Biochemist: The target is a SnoaL-like domain-containing protein from Pseudomonas, or possibly one domain of it: MNERDQVLKAAADLVSAFARNDREAYFGAFSADASFVFYTLEQPLLSRDAYQALWDSWRAEDGFEVLSCTSSNAFVSLQGDVAIFIHDVATELRMQGEQHFSQERETIVFKKQASSLEQQGHWLACHEHLSAMPEGLPSP

The starting design is a 69-residue minibinder: MKERLVREAERLIREAKRRGKNVSGILMVFYIMRRGAINGYKIDPRPYSEEELERMVRLLRERLARPEQ

A model of the two together, with the target as the first chain:
């Protein structure tokens, strides 16, 4: 499997874990020092643990649950042992007792990990930038 | 009418910040609905209905009424 396909697989696995509301698998896709910039937060999250703590508080206090997540328009740019992954996401989630839908654009930066002698490289996400879909003019 | 609700929501958000209470799960719903019509502690009321703003205020009040920080 070439590196582009490895990154696409890592991204697909990350999206699948999120779509299944699988906390352990989702956070396992990130390095411990991963950072996150979410347009919905005033400040960036500067570690995986910071995001996990926030996720856990959303579940406990706000009834947070991911109901579905669909990735589209994927793009990968390989930069040596770093990959820039860009996609659009459509997410359905429960929060505050209600179902909500979002459409967002996301950049995930993957970093190739030192692999075992018998495996192809592992790619872990080390940064995620989440933005709202651009303000779009309605198409006729 | 919405202006009063916005002022109250902004007040509650500032109070939550002063007390160290996490309200991001409440605010995230409204960010998602209106793609960032809330900027820190300032709320643009234009994309929200009066009912939505009333709900935001209620959720913020409930969070601040909890005995935990």
């Amino acid at each position: 499997m070439n590196e582009r396909d490895q990154v696409l697989k890592a991204a697909a696995d990350l999206v699948s874990a999120f779509a299944r509301n699988d906390r352990e698998a989702y956070f396992g896709a990130f390095s411990a020092d991963a950072s996150f910039v979410f347009y919905t937060l005033e400040q960036p999250l500067l570690s995986r643990d910071a995001y996990q703590a926030l996720w856990d508080s959303w579940r406990a206090e706000d009834g947070f649950e991911v109901l579905s997540c669909t990735s589209s328009n994927a793009f990968v740019s390989l930069q040596g042992d770093v990959a820039i992954f860009i996609h659009d996401v459509a997410t359905e989630l429960r929060m505050q007792g209600e179902q909500h839908f979002s459409q967002e654009r996301e950049t995930i930066v993957f970093k190739k990990q030192a692999s075992s002698l018998e495996q192809q490289g592992h790619w872990l996400a080390c940064h995620e930038h989440l933005s709202a879909m651009p303000e779009g003019l309605p198409s006729p | 009418m919405k202006e009063r609700l916005v002022r109250e929501a902004e007040r509650l958000i500032r109070e939550a910040k002063r007390r160290g209470k996490n309200v991001s799960g409440i605010l995230m719903v409204f960010y998602i609905m209106r793609r960032g019509a809330i900027n820190g502690y300032k709320i643009d009321p234009r994309p929200y209905s009066e009912e939505e703003l009333e709900r935001m205020v209620r959720l913020l009040r409930e969070r601040l009424a909890r005995p935990e920080q």

Where do they meet?

Structural biologist: Binder helix 2 lies against target T40, W58, F64, M95, H100 and S102. Helix 3 reaches target Q96 and the acidic E61, D62 and E98, while binder K17 and Y41 meet target E42. These structures, and every change in binding, come from prediction rather than measurement.

Biochemist: The first step makes two binder mutations, G25→R and R63→E. What happens?

Structural biologist: G25, in helix 2, grazes target W58, D62, M95 and Q96. R63, in helix 3, forms salt bridges with target E61 and D62 and hydrogen-bonds to the E61 backbone. The variant comes out far behind in the prediction, with no reliable placement on the target. Arginine may be too large for the glycine's space, and glutamate would face two like charges, so either could be responsible.

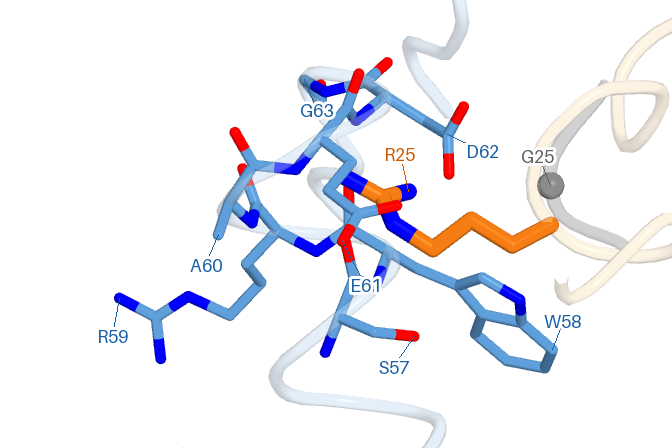
G25→R laid onto the earlier design's pose, with the old residue gray, the new one orange and target residues S57 through G63 blue. The close-ups each come from a single predicted structure, whose polar contacts are dashed; some don't hold up in repeat predictions, and the text doesn't count them.

Biochemist: What about G25→W with R63→K?

Structural biologist: These replace the same closely surrounded glycine and salt-bridging arginine. Again the prediction puts the variant far behind, without a dependable pose. Lysine preserves the positive charge, so I suspect tryptophan's bulk, although the pair doesn't isolate it.

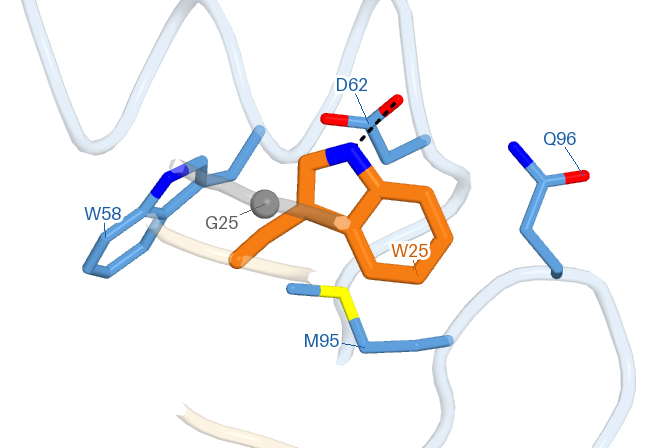
G25→W beside target W58, D62, M95 and Q96.

Biochemist: And L59→M, in helix 3?

Structural biologist: L59 rests against target Q96. This one comes out level, so the start remains the working design. Methionine keeps that contact. Elsewhere, binder V29 picks up target Q96 and binder I32 picks up target L93, while binder M28 loses target T40. The two similarly sized hydrophobic side chains seem to serve equally well.

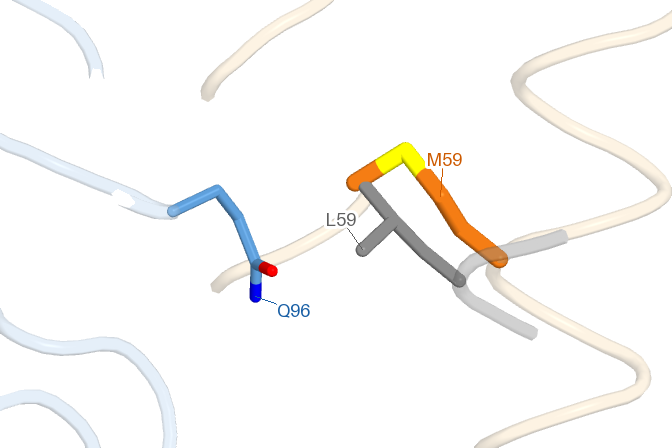
L59→M beside target Q96.

Biochemist: How do M28→L and R35→Q fare together?

Structural biologist: M28, in helix 2, nestles among target T40, W58, F64 and M95, and loop residue R35 lies against target A132. The prediction is essentially a tie, and neither is kept. Leucine retains only W58, and glutamine just brushes target Q103. The thinner contacts don't explain why the variant holds its ground.

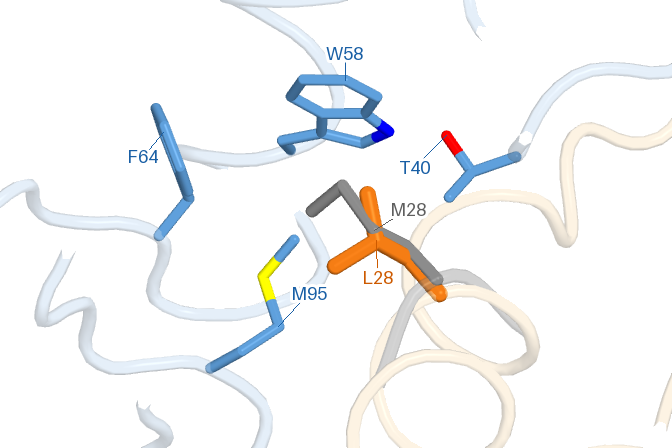
M28→L among target T40, W58, F64 and M95.

Biochemist: What comes of E15→K with R46→E?

Structural biologist: E15, in helix 1, and R46, in a loop, have no steady contact with the target. The pair comes out ahead in the prediction, and both enter the working design. The new residues make no steady contact either, so the interface offers no explanation. Reversing these charges might affect the binder's own fold or its longer-range electrostatics.

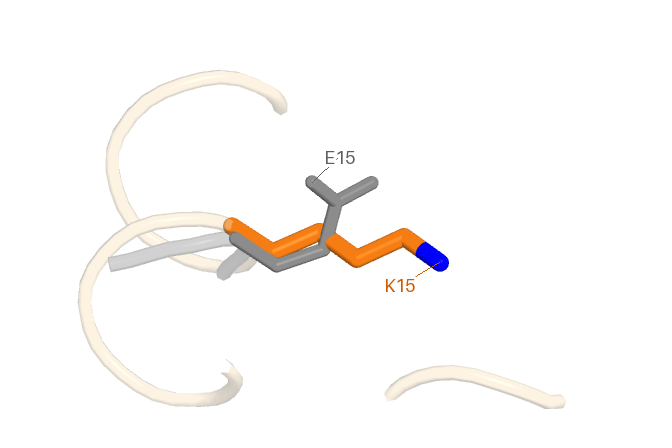
E15→K, with no target residue near enough to draw.

Biochemist: What does R35→P do?

Structural biologist: In the current working design, R35 hydrogen-bonds to the backbone of target M133 and leans on target E135. Proline moves ahead in the prediction and is kept. It sits against target A132, and the backbone of binder G25 gains a hydrogen bond to target Q96. Proline's ring restricts the backbone, which may steady the loop after helix 2 while supplying a compact nonpolar contact.

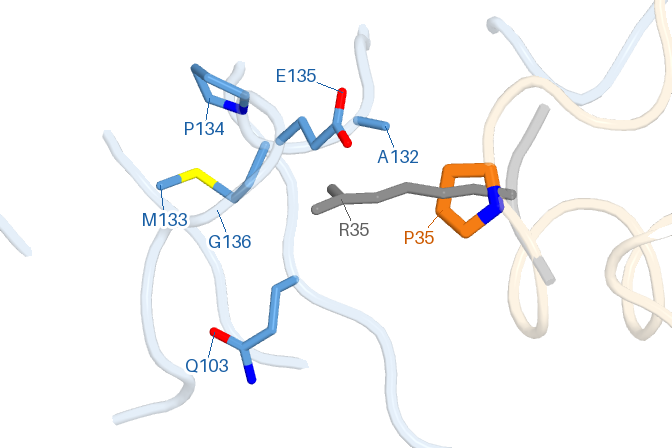
R35→P near target Q103 and A132 through G136.

Biochemist: And Y31→G combined with R63→K?

Structural biologist: Y31, in helix 2, covers target Y39 and T40, while R63 holds target E61 and D62. This variant lands far behind in the prediction. Glycine hardly reaches either of tyrosine's partners. Lysine keeps both salt bridges but loses the bond to the E61 backbone, which binder R66 takes up, and binder G25 loses its bond to target Q96. Lost packing and glycine's tendency to loosen helices are plausible causes, though lysine may contribute.

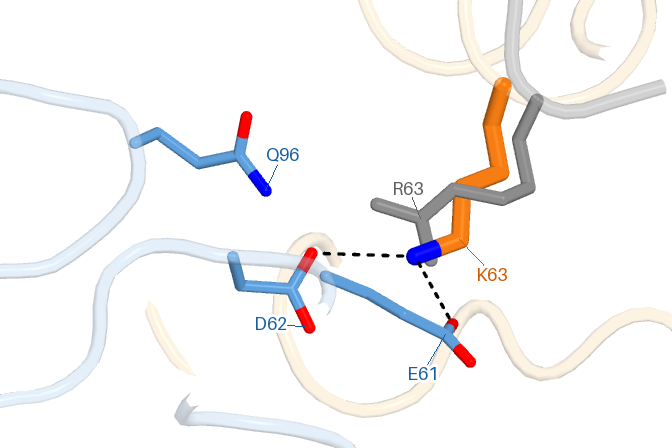
R63→K near target E61, D62 and Q96.

Biochemist: What about Y31→F alone?

Structural biologist: That removes just the hydroxyl from the ring lying against target Y39 and T40. It comes out behind in the prediction. Phenylalanine keeps T40 but loses Y39, and the bond from binder G25 to target Q96 disappears too. Helix 2 may sit a little differently, so I wouldn't blame any single contact.

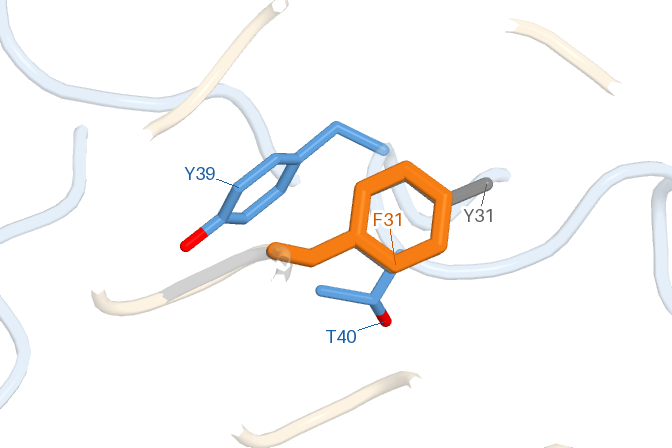
Y31→F beside target Y39 and T40.

Biochemist: How about M28→I with I43→L?

Structural biologist: M28 now touches target W58 and M95, while loop residue I43 has no lasting target contact. The prediction places the pair behind. I28 keeps both partners and adds target T40, and L43 still makes no steady contact. Target Y39 trades binder Y31 for binder P35. These contacts don't explain the drop, though isoleucine's branch near the backbone may suit the helix less well.

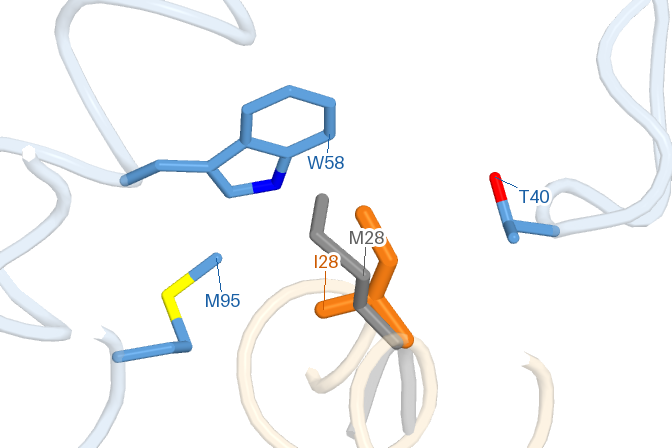
M28→I among target T40, W58 and M95.

Biochemist: The next step pairs Y31→I with R55→K. What happens?

Structural biologist: Y31 contacts target Y39 and T40. R55, in helix 3, forms a salt bridge with target E98 and a hydrogen bond to the backbone of target Q96. Together the mutations come out ahead in the prediction and join the working design. Isoleucine keeps both of tyrosine's partners, lysine keeps only the salt bridge, and binder P35 gains target Y39. A smaller residue at 31 may let the loop settle closer, but neither mutation can take sole credit.

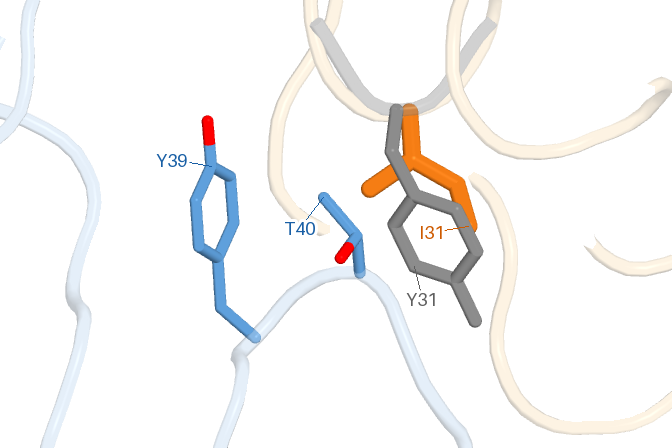
Y31→I beside target Y39 and T40.

Biochemist: And P35→N with K55→R?

Structural biologist: P35 lies against target Y39 and A132, and K55 pairs with target E98. The variant falls behind in the prediction. Yet asparagine keeps both contacts, and arginine keeps the salt bridge, presses against E98 and regains the bond to target Q96. The contacts don't account for this; losing proline's rigidity might, as might the change at 55.

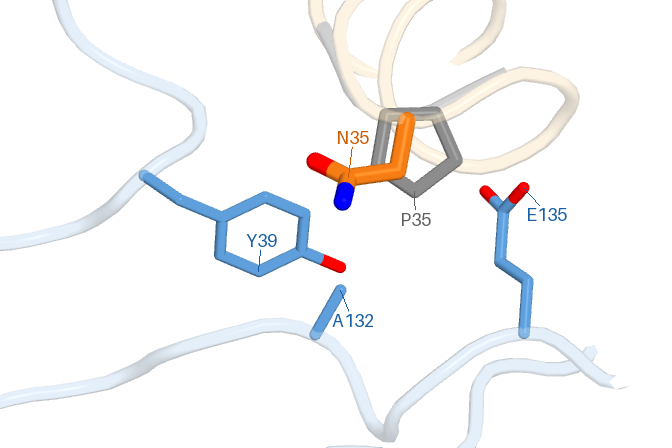
P35→N near target Y39, A132 and E135.

Biochemist: What does G25→N do by itself?

Structural biologist: G25 bonds to target Q96 through its backbone. Asparagine comes out far behind in the prediction. It hydrogen-bonds to target S57, W58 and D62 and presses on W58, but binder S24 loses its bond to W58, and binder R63 its bond to the backbone of target E61. The side chain probably wedges into a tight space, making contacts at its neighbours' expense.

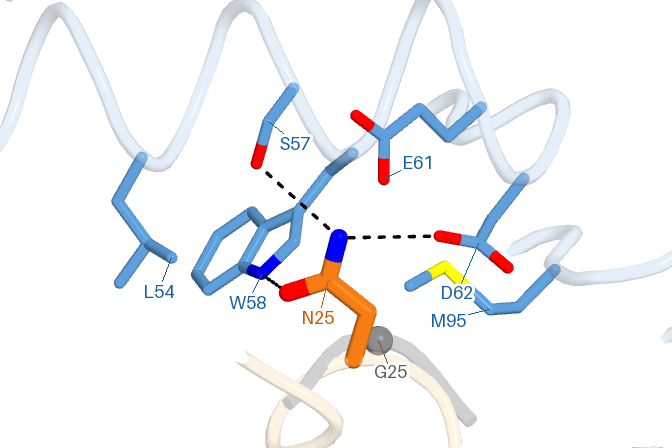
G25→N among target L54, S57, W58, E61, D62 and M95.

Biochemist: And G25→I with G40→D?

Structural biologist: G25 has that backbone bond, and loop residue G40 skims target E42. The prediction leaves this pair far behind. Isoleucine contacts target W58, D62, F64 and M95, but binder M28 loses M95, and binder R63 again loses its backbone partner, target E61. D40 bonds to E42 through its own backbone while bringing two negative charges close. Repulsion may add to the cost, but crowding would fit every replacement at 25.

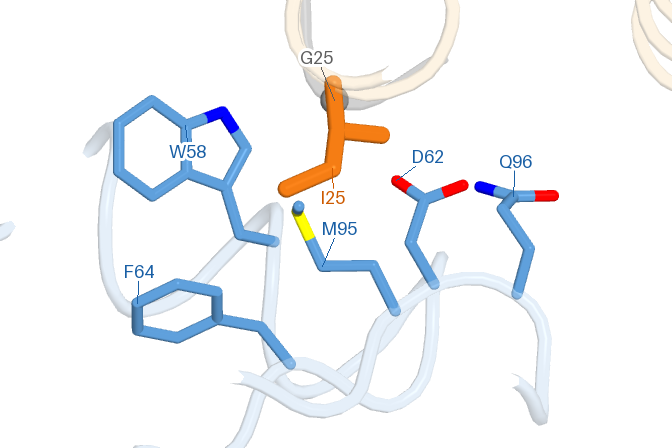
G25→I among target W58, D62, F64, M95 and Q96.

Biochemist: How does P35→V fare?

Structural biologist: P35 touches target Y39 and A132. Valine ends up behind in the prediction, keeping only A132. It is nonpolar and similar in size, which suggests that proline's ring shape or backbone restraint matters beyond hydrophobicity.

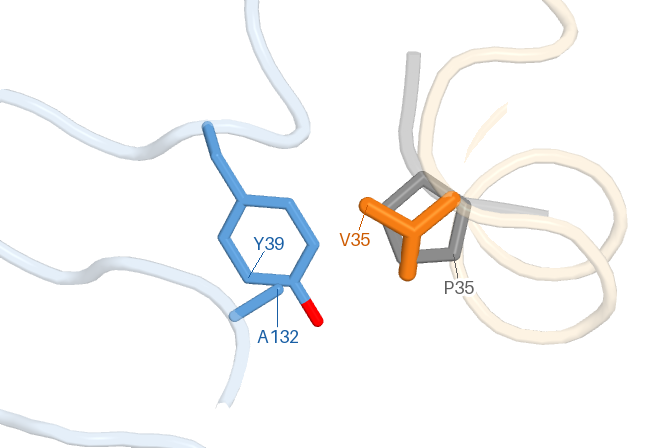
P35→V beside target Y39 and A132.

Biochemist: What about I31→K?

Structural biologist: I31 rests on target Y39 and T40. The prediction shows little difference, so isoleucine stays. Lysine gives up Y39 but lies along T40 and hydrogen-bonds to its backbone, which may compensate.

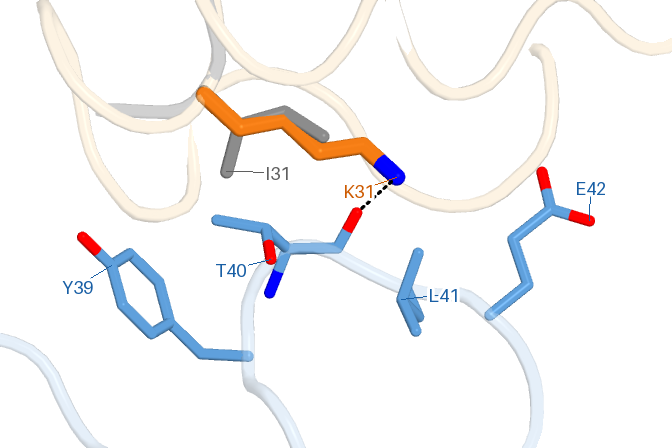
I31→K near target Y39, T40, L41 and E42.

Biochemist: And V29→Q with R63→N?

Structural biologist: V29, in helix 2, fits against target M95 and H100, and R63 bridges target E61 and D62. This pair comes out behind in the prediction. Glutamine keeps only H100, and asparagine scarcely reaches E61. Losing both salt bridges is a likely cost, though it can't be separated from the lost M95 contact.

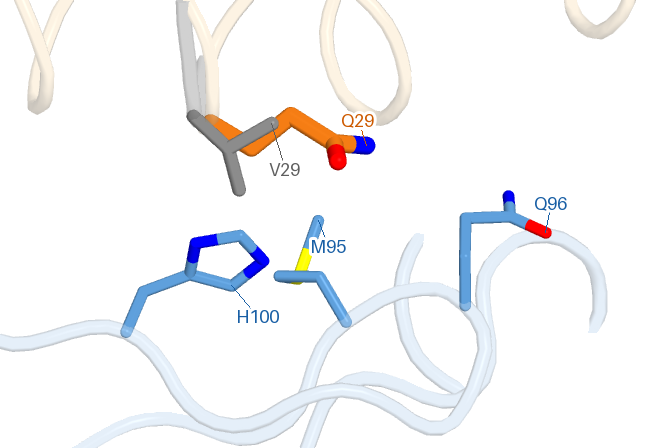
V29→Q near target M95, Q96 and H100.

Biochemist: What happens with V29→T and I31→L?

Structural biologist: V29 meets target M95 and H100, and I31 meets target Y39 and T40. The variant draws level in the prediction, and the working design stands. Threonine keeps both of valine's contacts, probably because it has nearly the same shape. Leucine keeps only T40, again suggesting that position 31 can manage without Y39.

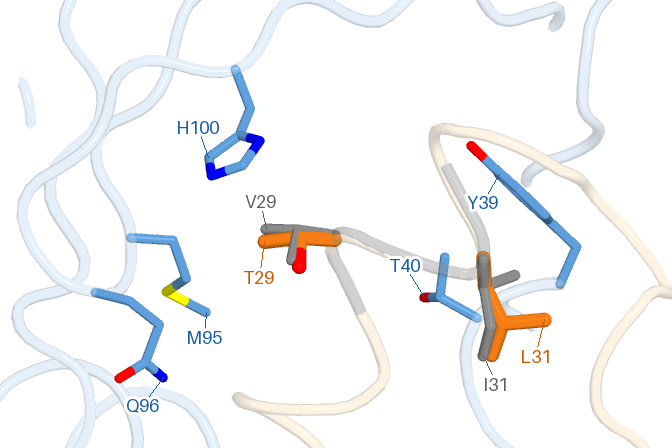
V29→T and I31→L near target Y39, T40, M95, Q96 and H100.

Biochemist: Which design is best overall?

Structural biologist: The one carrying E15→K, Y31→I, R35→P, R46→E and R55→K. It comes out far ahead of the start in the prediction, with a confidently modelled interface. Its sequence is: MKERLVREAERLIRKAKRRGKNVSGILMVFIIMRPGAINGYKIDPEPYSEEELEKMVRLLRERLARPEQ

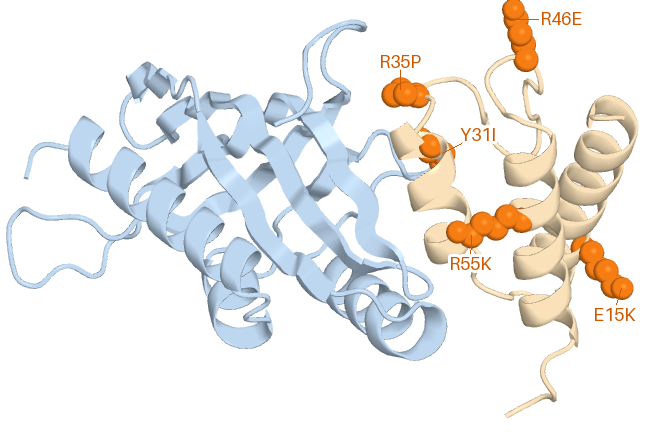
The final complex, with the target pale blue, the binder pale orange and side chains that differ from the start as orange spheres.

Biochemist: So what does this target want from a binder?

Structural biologist: The predictions favor a closely seated helix 2 with glycine at 25, its backbone bonded to target Q96. Around it, they favor methionine at 28 against target T40, W58 and M95, and a small branched residue at 29 against target M95 and H100. Leucine at 28 appears tolerated. Position 31 suits isoleucine against target Y39 and T40, with lysine or leucine as apparent alternatives, and 35 suits proline against target Y39 and A132.

Positive side chains meet the target's acids: binder K17 with E42, binder K55 with E98, and binder R63 with E61 and D62. Binder N22, S24 and I32 also contact the target but, like K17, are never varied. Position 59 accepts leucine or methionine against target Q96.

Above all, the predictions argue against adding a side chain at 25. They also disfavor phenylalanine at 31 and valine at 35. Glycine at 31 and losing the positive charge at 63 look costly too, though that evidence comes only from paired mutations. Extra contacts bring no predicted advantage here when they disrupt the close fit around binder G25.